The target is a carrier domain-containing protein from Candidatus Paceibacterota.

Target sequence: MTAAAAILAQVSNTIAEITGNDIEEVVAEALFEDDLGMSELELEKVIRTLNKKLGINLQLETVLSEGIEDVGALAQMVAEETELG

Starting nanobody, numbered sequentially along the chain: QVQLQESGGGLVQAGGSLRLSCAASGRTDSILMMGWFRKAPGKEREFVAAIDWDFDYTYYADSVKGRFAFSRDNAKNTVYLQMNSLKPEDTAVYYCVAYALDPGPSGRNVLSEYWGQGTQVTVSS

Backbone model:
């Protein structure tokens, strides 16, 4: 498992915990709304949880303005906020 | 920052069981995930299993699903890999790994990998 895969796992775990989806359904290509039924409120909670867990400062407004709509795209954005060692 | 100590490897007949342990010490409050990898002669190192430190979600390679069980002891910073229905192809050195956040010089956290020394598992036919 690479550092990037570890970040993807952190994002997927957080989404599964907040939305109640089975972890097996929260794959990189899963769309927040269409595949996971995630509300904007749930997305905001995911972002806040990731910020706290990883010590980063993503904004919901930035996620939305950059058109981030799937798990993998969010994970890439999170990885860009974290140095990979 | 994080030190890992593996134990529990050995020689076992096909169909048998072993339980691997990995004890973490040091800055264990910074751990995000722990996992197991294995390396067989002539093969690349491969992922076996991982566990999320906060929510206890577990992940398994397809080749071990239903046979291996990852768990942890919350009080001891220790994870376990229960290996059942072992096959000769499970023969490998098994490595414990931790993924942890360390402070970086830029003020950003660094996601670091920490590896144990490995423990040999040999499954005879």
């Amino acid at each position: 498992m690479t550092a990037a895969a570890a970040i993807l796992a952190q994002v997927s775990n957080t989404i599964a915990e907040i939305t109640g989806n089975d972890i097996e359904e929260v794959v990189a290509e899963a769309l927040f709304e269409d595949d996971l039924g995630m509300s904007e409120l749930e997305l905001e909670k995911v972002i806040r949880t990731l910020n706290k867990k990883l010590g980063i400062n993503l904004q919901l407004e930035t996620v939305l303005s950059e058109g981030i709509e799937d798990v993998g795209a969010l994970a890439q954005m999170v990885a860009e906020e974290t140095e990979l060692g | 920052q994080v030190q890992l100590q593996e134990s529990g490897g050995g020689l076992v007949q096909a169909g048998g069981s072993l339980r691997l342990s990995c004890a973490a010490s040091g800055r264990t409050d910074s751990i995000l995930m722990m996992g197991w990898f294995r390396k067989a002669p002539g093969k690349e190192r491969e992922f076996v299993a991982a566990i999320d430190w906060d929510f206890d979600y577990t992940y398994y390679a397809d080749s071990v699903k239903g046979r291996f069980a990852f768990s942890r002891d919350n009080a001891k910073n220790t994870v376990y890999l229960q290996m059942n229905s072992l096959k000769p192809e499970d023969t490998a050195v098994y490595y414990c790994v931790a993924y942890a956040l360390d402070p970086g010089p830029s003020g950003r956290n660094v996601l670091s990998e920490y590896w144990g020394q490995g423990t040999q598992v040999t499954v005879s036919s």

All structures and effects on binding here are computational predictions, not measurements.

## Variant 1: F55V/Y57W

Problem: In the binder's CDR2, F55 packs against target N13 and E17. Y57 lies against target N13, A16, E17 and I23, and hydrogen-bonds to E17's side chain and backbone. Would F55V/Y57W outcompete the parent, the best design so far?

Solution: No, it is predicted to lose, so the parent stays. No reliable pose emerges, leaving the new contacts unknown. Shrinking one aromatic residue while enlarging its neighbor may spoil the fit.

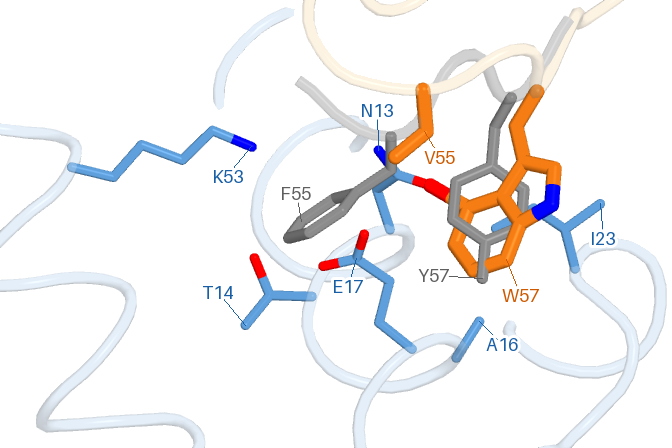
F55V/Y57W with target N13, A16, E17 and I23; old side chains are gray, new ones orange and target residues blue. Only one of the repeated predictions is pictured each time, with dashes for its possible hydrogen bonds; the discussion ignores those that don't recur across predictions.

## Variant 2: M34V/L111V

Problem: Binder M34, in CDR1, has no steady target contact. L111, in CDR3, packs against target A3 and I7 and forms backbone hydrogen bonds with target E83 and G85. Would M34V/L111V count as affinity-maturing?

Solution: Yes, predicted affinity rises, and this becomes the parent. V34 makes no steady contact either. V111 keeps the hydrophobic packing but loses the backbone bonds, while binder L32 gains a backbone bond to target Q10. These contacts do not clearly explain the gain.

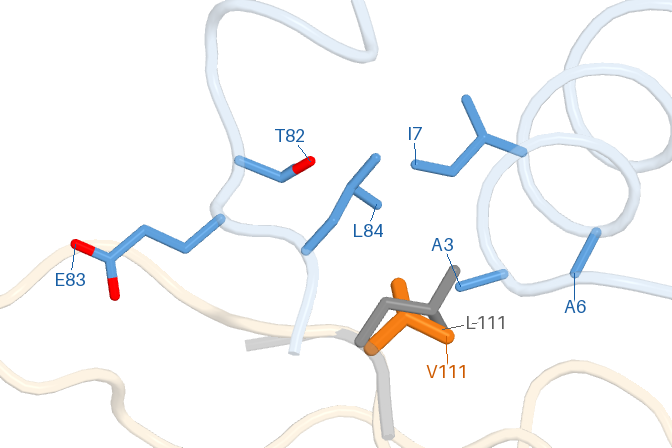
L111V with target A3, I7 and E83.

## Variant 3: D56G/Y59E

Problem: In CDR2, binder D56 has no steady contact, while Y59 packs against target A9 and hydrogen-bonds to target N13. Should D56G/Y59E be considered a downgrade?

Solution: No, it is a predicted upgrade, and both mutations carry forward. G56 has no steady contact and E59 only grazes target M1. Binder F55 gains target T14, while binder M33 loses target A6. Glycine may let the loop settle better, though the contacts alone do not show why the pair helps.

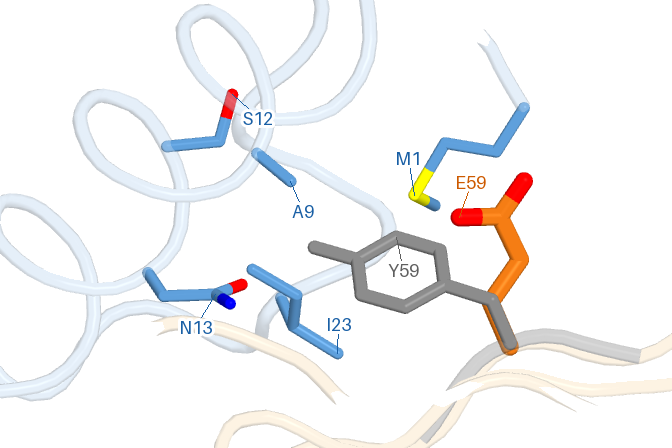
Y59E with target M1, A9 and N13.

## Variant 4: Y57V/V110H

Problem: Binder Y57 spans target N13, A16, E17 and I23, and CDR3's V110 rests on target E83. Would Y57V/V110H outcompete the parent?

Solution: No, it is expected to lose. V57 keeps only target N13 and I23, and H110 has no steady contact. Valine is probably too short to replace the ring and cannot supply its hydrogen bonds, though the lost E83 contact may also matter.

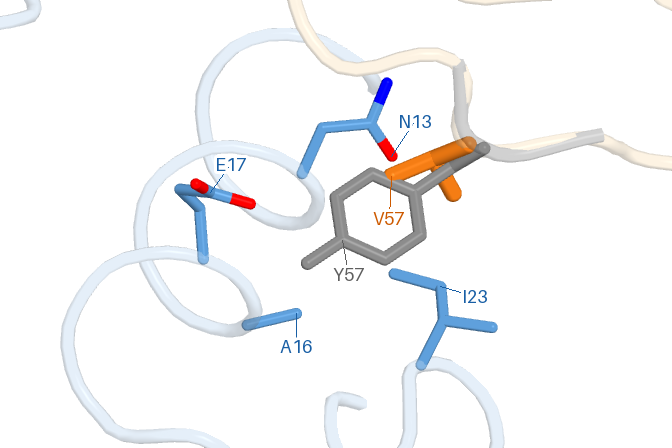
Y57V with target N13, A16, E17 and I23.

## Variant 5: F55Y/Y57Q

Problem: Binder F55 now packs against target N13, T14 and E17, beside Y57 and its bonds to that same glutamate. Would F55Y/Y57Q mature affinity?

Solution: No, predicted affinity falls sharply. Y55 gains hydrogen bonds to target T14 and E17, but Q57 touches only target N13 and I23. The new bonds apparently cannot replace a ring lying across the helix, or the added hydroxyl carries its own cost.

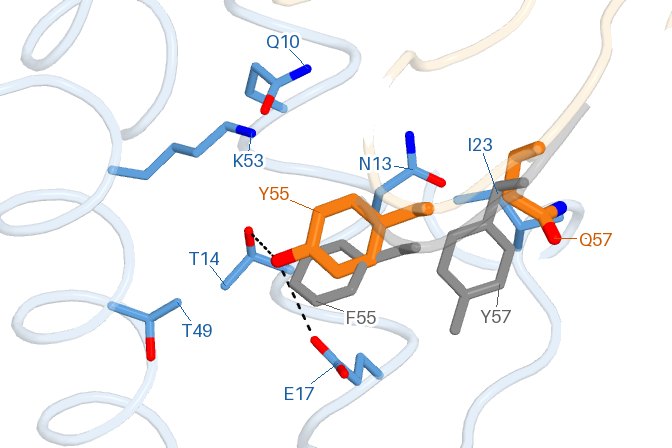
F55Y/Y57Q with target N13, T14, E17 and I23.

## Variant 6: Y99I/N109H

Problem: In CDR3, binder Y99 packs against target M1 and A6 and hydrogen-bonds to M1's backbone. N109 bonds to the backbones of target L54 and E83. Is Y99I/N109H a downgrade?

Solution: Yes, a predicted downgrade. I99 keeps the packing, H109 touches only target G55, and all those hydrogen bonds disappear. Asparagine's compact amide may suit the target backbone better than a ring does, but either mutation could be responsible.

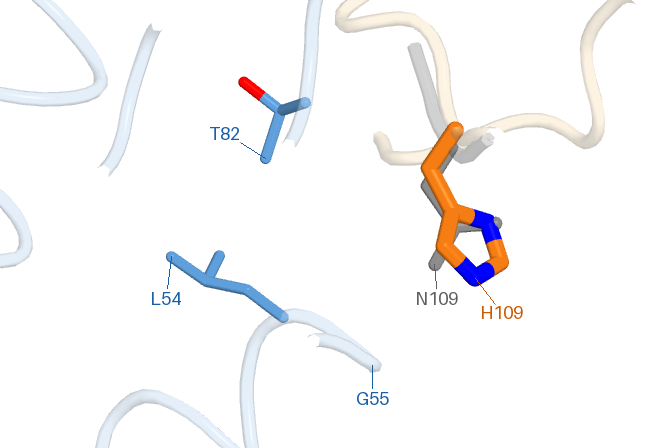
N109H with target L54, G55 and T82.

## Variant 7: D52E/Y57K

Problem: Binder D52, in CDR2, hydrogen-bonds to target Q10 and N13 and forms a salt bridge with target K53. Y57 covers target N13, A16, E17 and I23. Would D52E/Y57K outcompete the parent?

Solution: No, it is predicted to lose badly. E52 merely packs against target N13, and K57 against target I23. Glutamate keeps the charge, but its extra carbon probably misplaces the carboxylate. Lysine, despite its positive charge, forms no salt bridge with target E17.

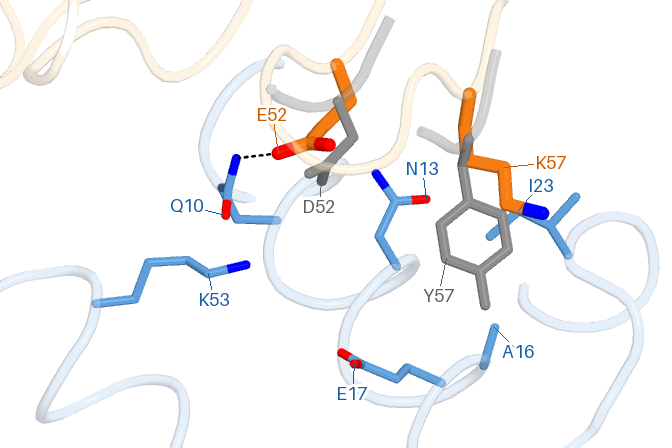
D52E/Y57K with target Q10, N13, E17, I23 and K53.

## Variant 8: Y99F/P105Y

Problem: Binder Y99 packs against target M1 and A6 and bonds to M1's backbone. P105, also in CDR3, only brushes target E83. Would Y99F/P105Y be an affinity-maturing change?

Solution: No, predicted affinity stays about flat, and the parent is kept. F99 loses the hydrogen bond but packs against target M1, T2 and A6, while Y105 finds no steady contact. The hydroxyl at 99 seems dispensable when the ring remains.

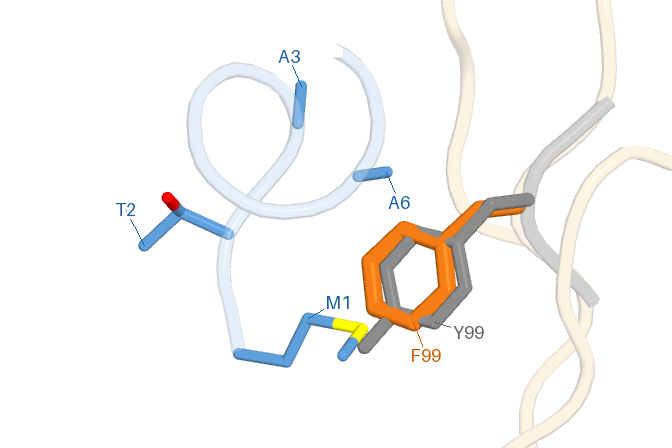
Y99F with target M1, T2 and A6.

## Variant 9: L32F/N109F

Problem: Binder L32, in CDR1, nestles against target Q10, K53 and L54, with a backbone bond to Q10. N109 bonds to the backbones of target L54 and E83. Should L32F/N109F be called a downgrade?

Solution: Yes, the predicted drop is large. F32 keeps target Q10 but trades K53 and L54 for A6. F109 touches target G55 and keeps the E83 bond, but loses the one to L54. Both positions let go of target L54, suggesting that the rings fit poorly around it.

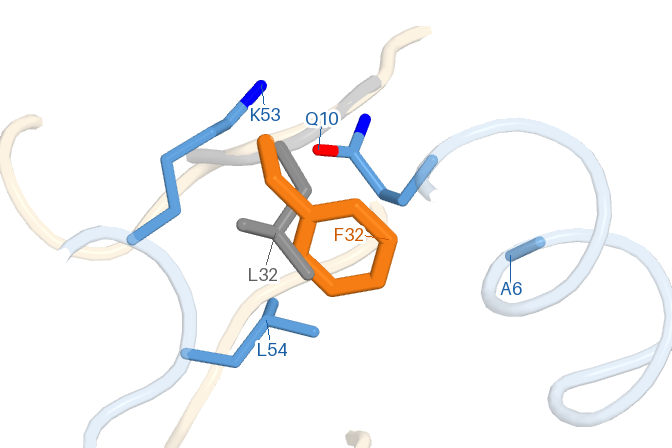
L32F with target A6, Q10, K53 and L54.

## Variant 10: L101F/S106A

Problem: In CDR3, binder L101 packs against target L54, and S106 hydrogen-bonds to target E83 through both side chain and backbone. Would L101F/S106A outcompete the parent?

Solution: No, it is expected to lose. F101 reaches target K53 as well as L54, but A106 has no steady contact. Removing a hydroxyl that pairs with the glutamate is a plausible cause, although the bulkier ring may contribute.

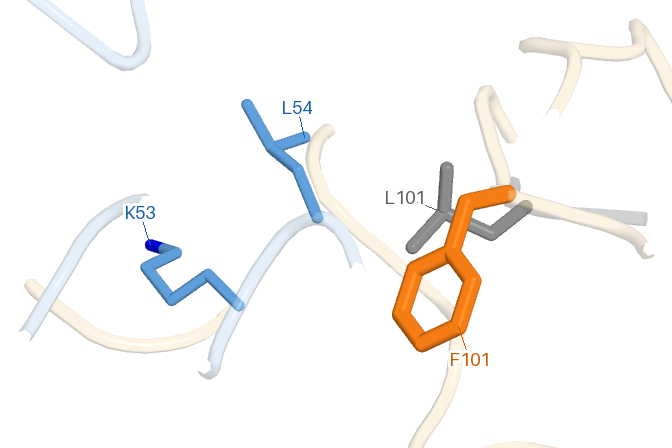
L101F with target K53 and L54.

## Variant 11: D52I/Y99W

Problem: Binder D52 links target Q10, N13 and K53, while Y99 sits on target M1 and A6. Would D52I/Y99W mature affinity?

Solution: No, it severely erodes predicted affinity. I52 touches only target A9. W99 packs against target M1, T2 and A6 without a hydrogen bond, as the tolerated F99 did. That points to the loss of aspartate's polar network, though tryptophan's size could add to the cost.

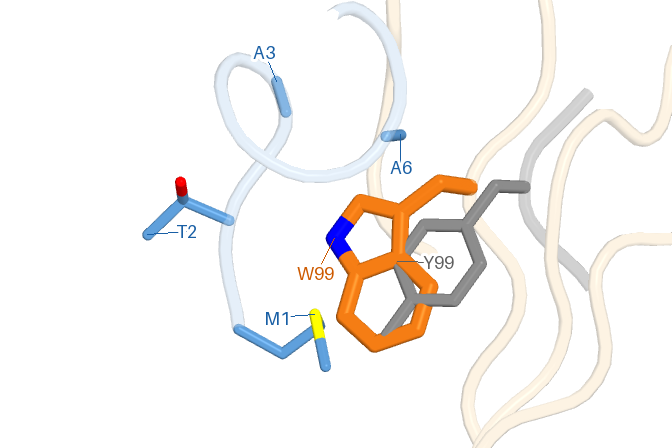
Y99W with target M1, T2 and A6.

## Variant 12: D54L/Y57F

Problem: Binder D54, in CDR2, forms a salt bridge with target K53, and Y57 hydrogen-bonds to target E17. Is D54L/Y57F a downgrade?

Solution: Yes, it is predicted to be one. The new leucine only packs against target K53. F57 keeps all of tyrosine's packing but none of its hydrogen bonds, and binder L32 loses its bond to target Q10 and its contact with K53. Shape alone appears insufficient here, though the two polar losses cannot be separated.

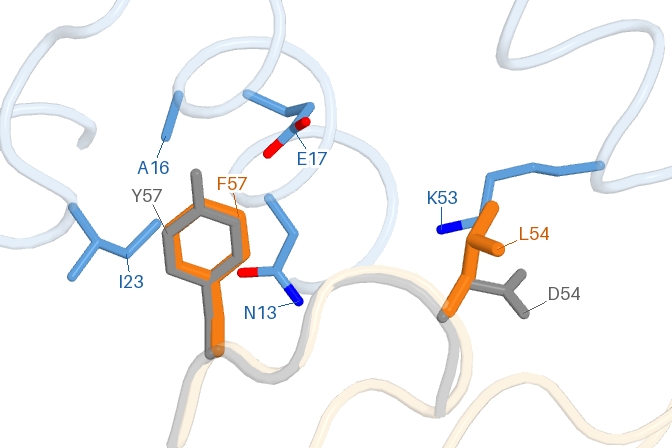
D54L/Y57F with target N13, A16, E17, I23 and K53.

## Variant 13: L32Q/Y99I

Problem: Binder L32 packs against target Q10, K53 and L54, and Y99 against target M1 and A6. Would L32Q/Y99I outcompete the parent?

Solution: No, it is predicted to lose. Q32 hydrogen-bonds to target Q10 and keeps L54 but loses K53. I99 again packs without a hydrogen bond, and binder V111 shifts from target I7 to T82. Position 32 may prefer a nonpolar side chain, or position 99 a ring.

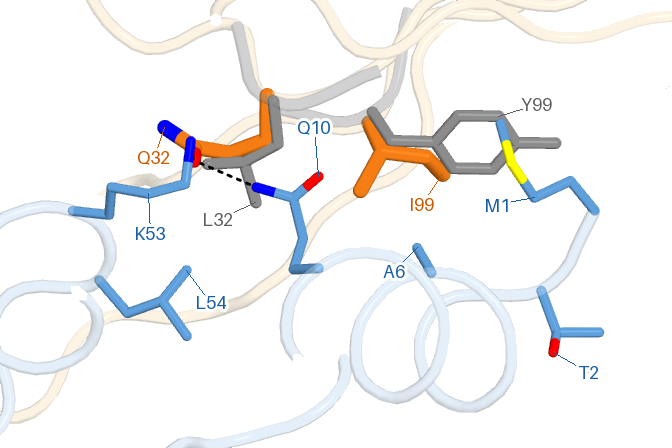
L32Q/Y99I with target M1, A6, Q10, K53 and L54.

## Variant 14: M33S/L101V

Problem: Binder M33, in CDR1, packs against target M1 and A9, and L101 against target L54. Would M33S/L101V count as affinity-maturing?

Solution: No, predicted affinity is about level, so the parent stays. S33 only skims target M1 and Q10, V101 still reaches target L54, and binder N109 gains a bond to the backbone of target G55. Neither mutated position seems to need its full bulk.

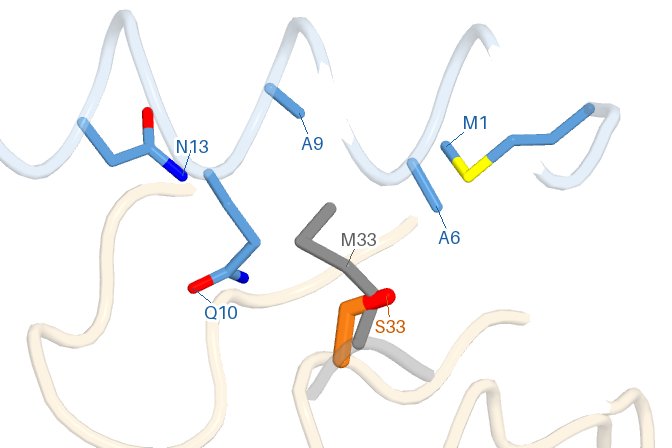
M33S with target M1, A9 and Q10.

## Variant 15: A50W/R108Q

Problem: Binder A50, in CDR2, touches target M1. R108, in CDR3, bonds to the backbone of target E80 and packs against target E83. Should A50W/R108Q be considered a downgrade?

Solution: Yes, a predicted downgrade. W50 covers target M1, A5, A6 and A9, while Q108 moves to target L84 and G85, bonding to the latter's backbone. Binder S106 and N109 each lose a bond to target E83, and binder M33 loses target M1. The added packing seems not to offset a looser hold on the acidic tail.

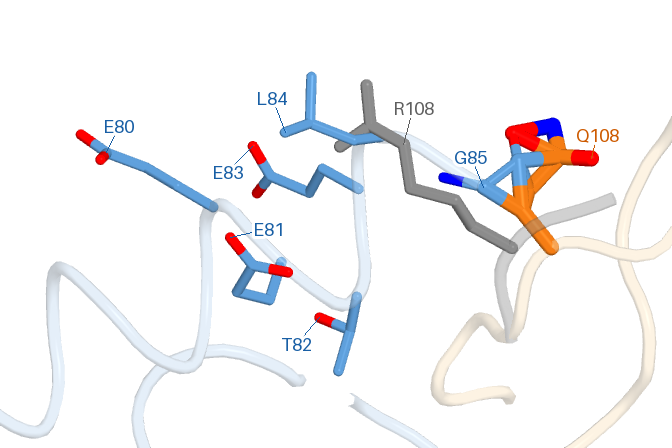
R108Q with target E80, E83, L84 and G85.

## Variant 16: D52F/Y99G

Problem: Binder D52 bonds to target Q10, N13 and K53, and Y99 covers target M1 and A6. Would D52F/Y99G outcompete the parent?

Solution: No, it is predicted to lose by a wide margin, and its placement is too uncertain to read contacts from. Phenylalanine cannot make aspartate's polar bonds and glycine has no side chain to pack, so both sites probably suffer.

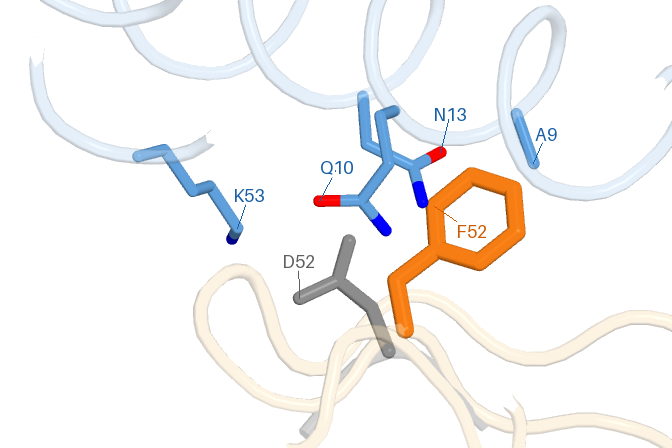
D52F, laid onto the parent's pose, with target Q10, N13 and K53.

## What this target wants

The best design is variant 3, carrying M34V/D56G/Y59E/L111V. It is predicted to bind far better than the start, with a confidently modelled interface.

Final sequence: QVQLQESGGGLVQAGGSLRLSCAASGRTDSILMVGWFRKAPGKEREFVAAIDWDFGYTEYADSVKGRFAFSRDNAKNTVYLQMNSLKPEDTAVYYCVAYALDPGPSGRNVVSEYWGQGTQVTVSS

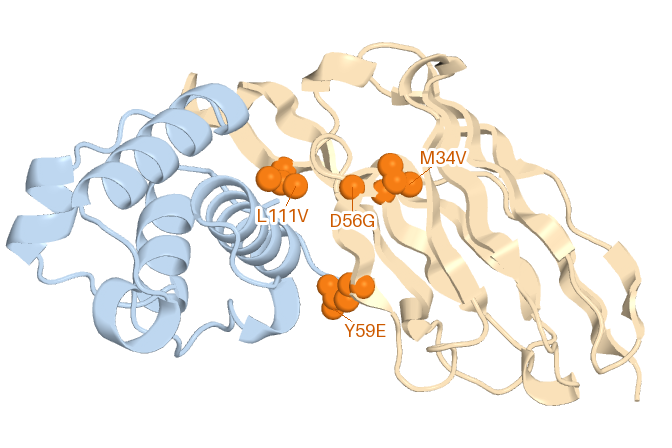
The final complex, with the target pale blue, the binder pale orange and side chains that differ from the start as orange spheres.

Because mutations come in pairs, each preference is an inference. The predictions most clearly favor two CDR2 residues: aspartate at 52, joining target Q10, N13 and K53, and tyrosine at 57, lying across the helix and bonding to target E17. Every variant replacing either falls behind. Beside them, they favor keeping binder F55 for packing and D54 for a second salt bridge to target K53.

Around target L54, the predictions favor leucine at binder 32 and asparagine at 109. At the acidic tail, they favor binder S106, R108 and V110. The target's N-terminal end suits tyrosine or phenylalanine at binder 99 and valine at 111. Binder positions 33, 101 and 105 look more forgiving, and 59 needs no ring.

The predictions weigh against trading well-placed polar groups for hydrophobic bulk, lengthening aspartate 52 even with its charge intact, and assuming that extra contacts mean a better design.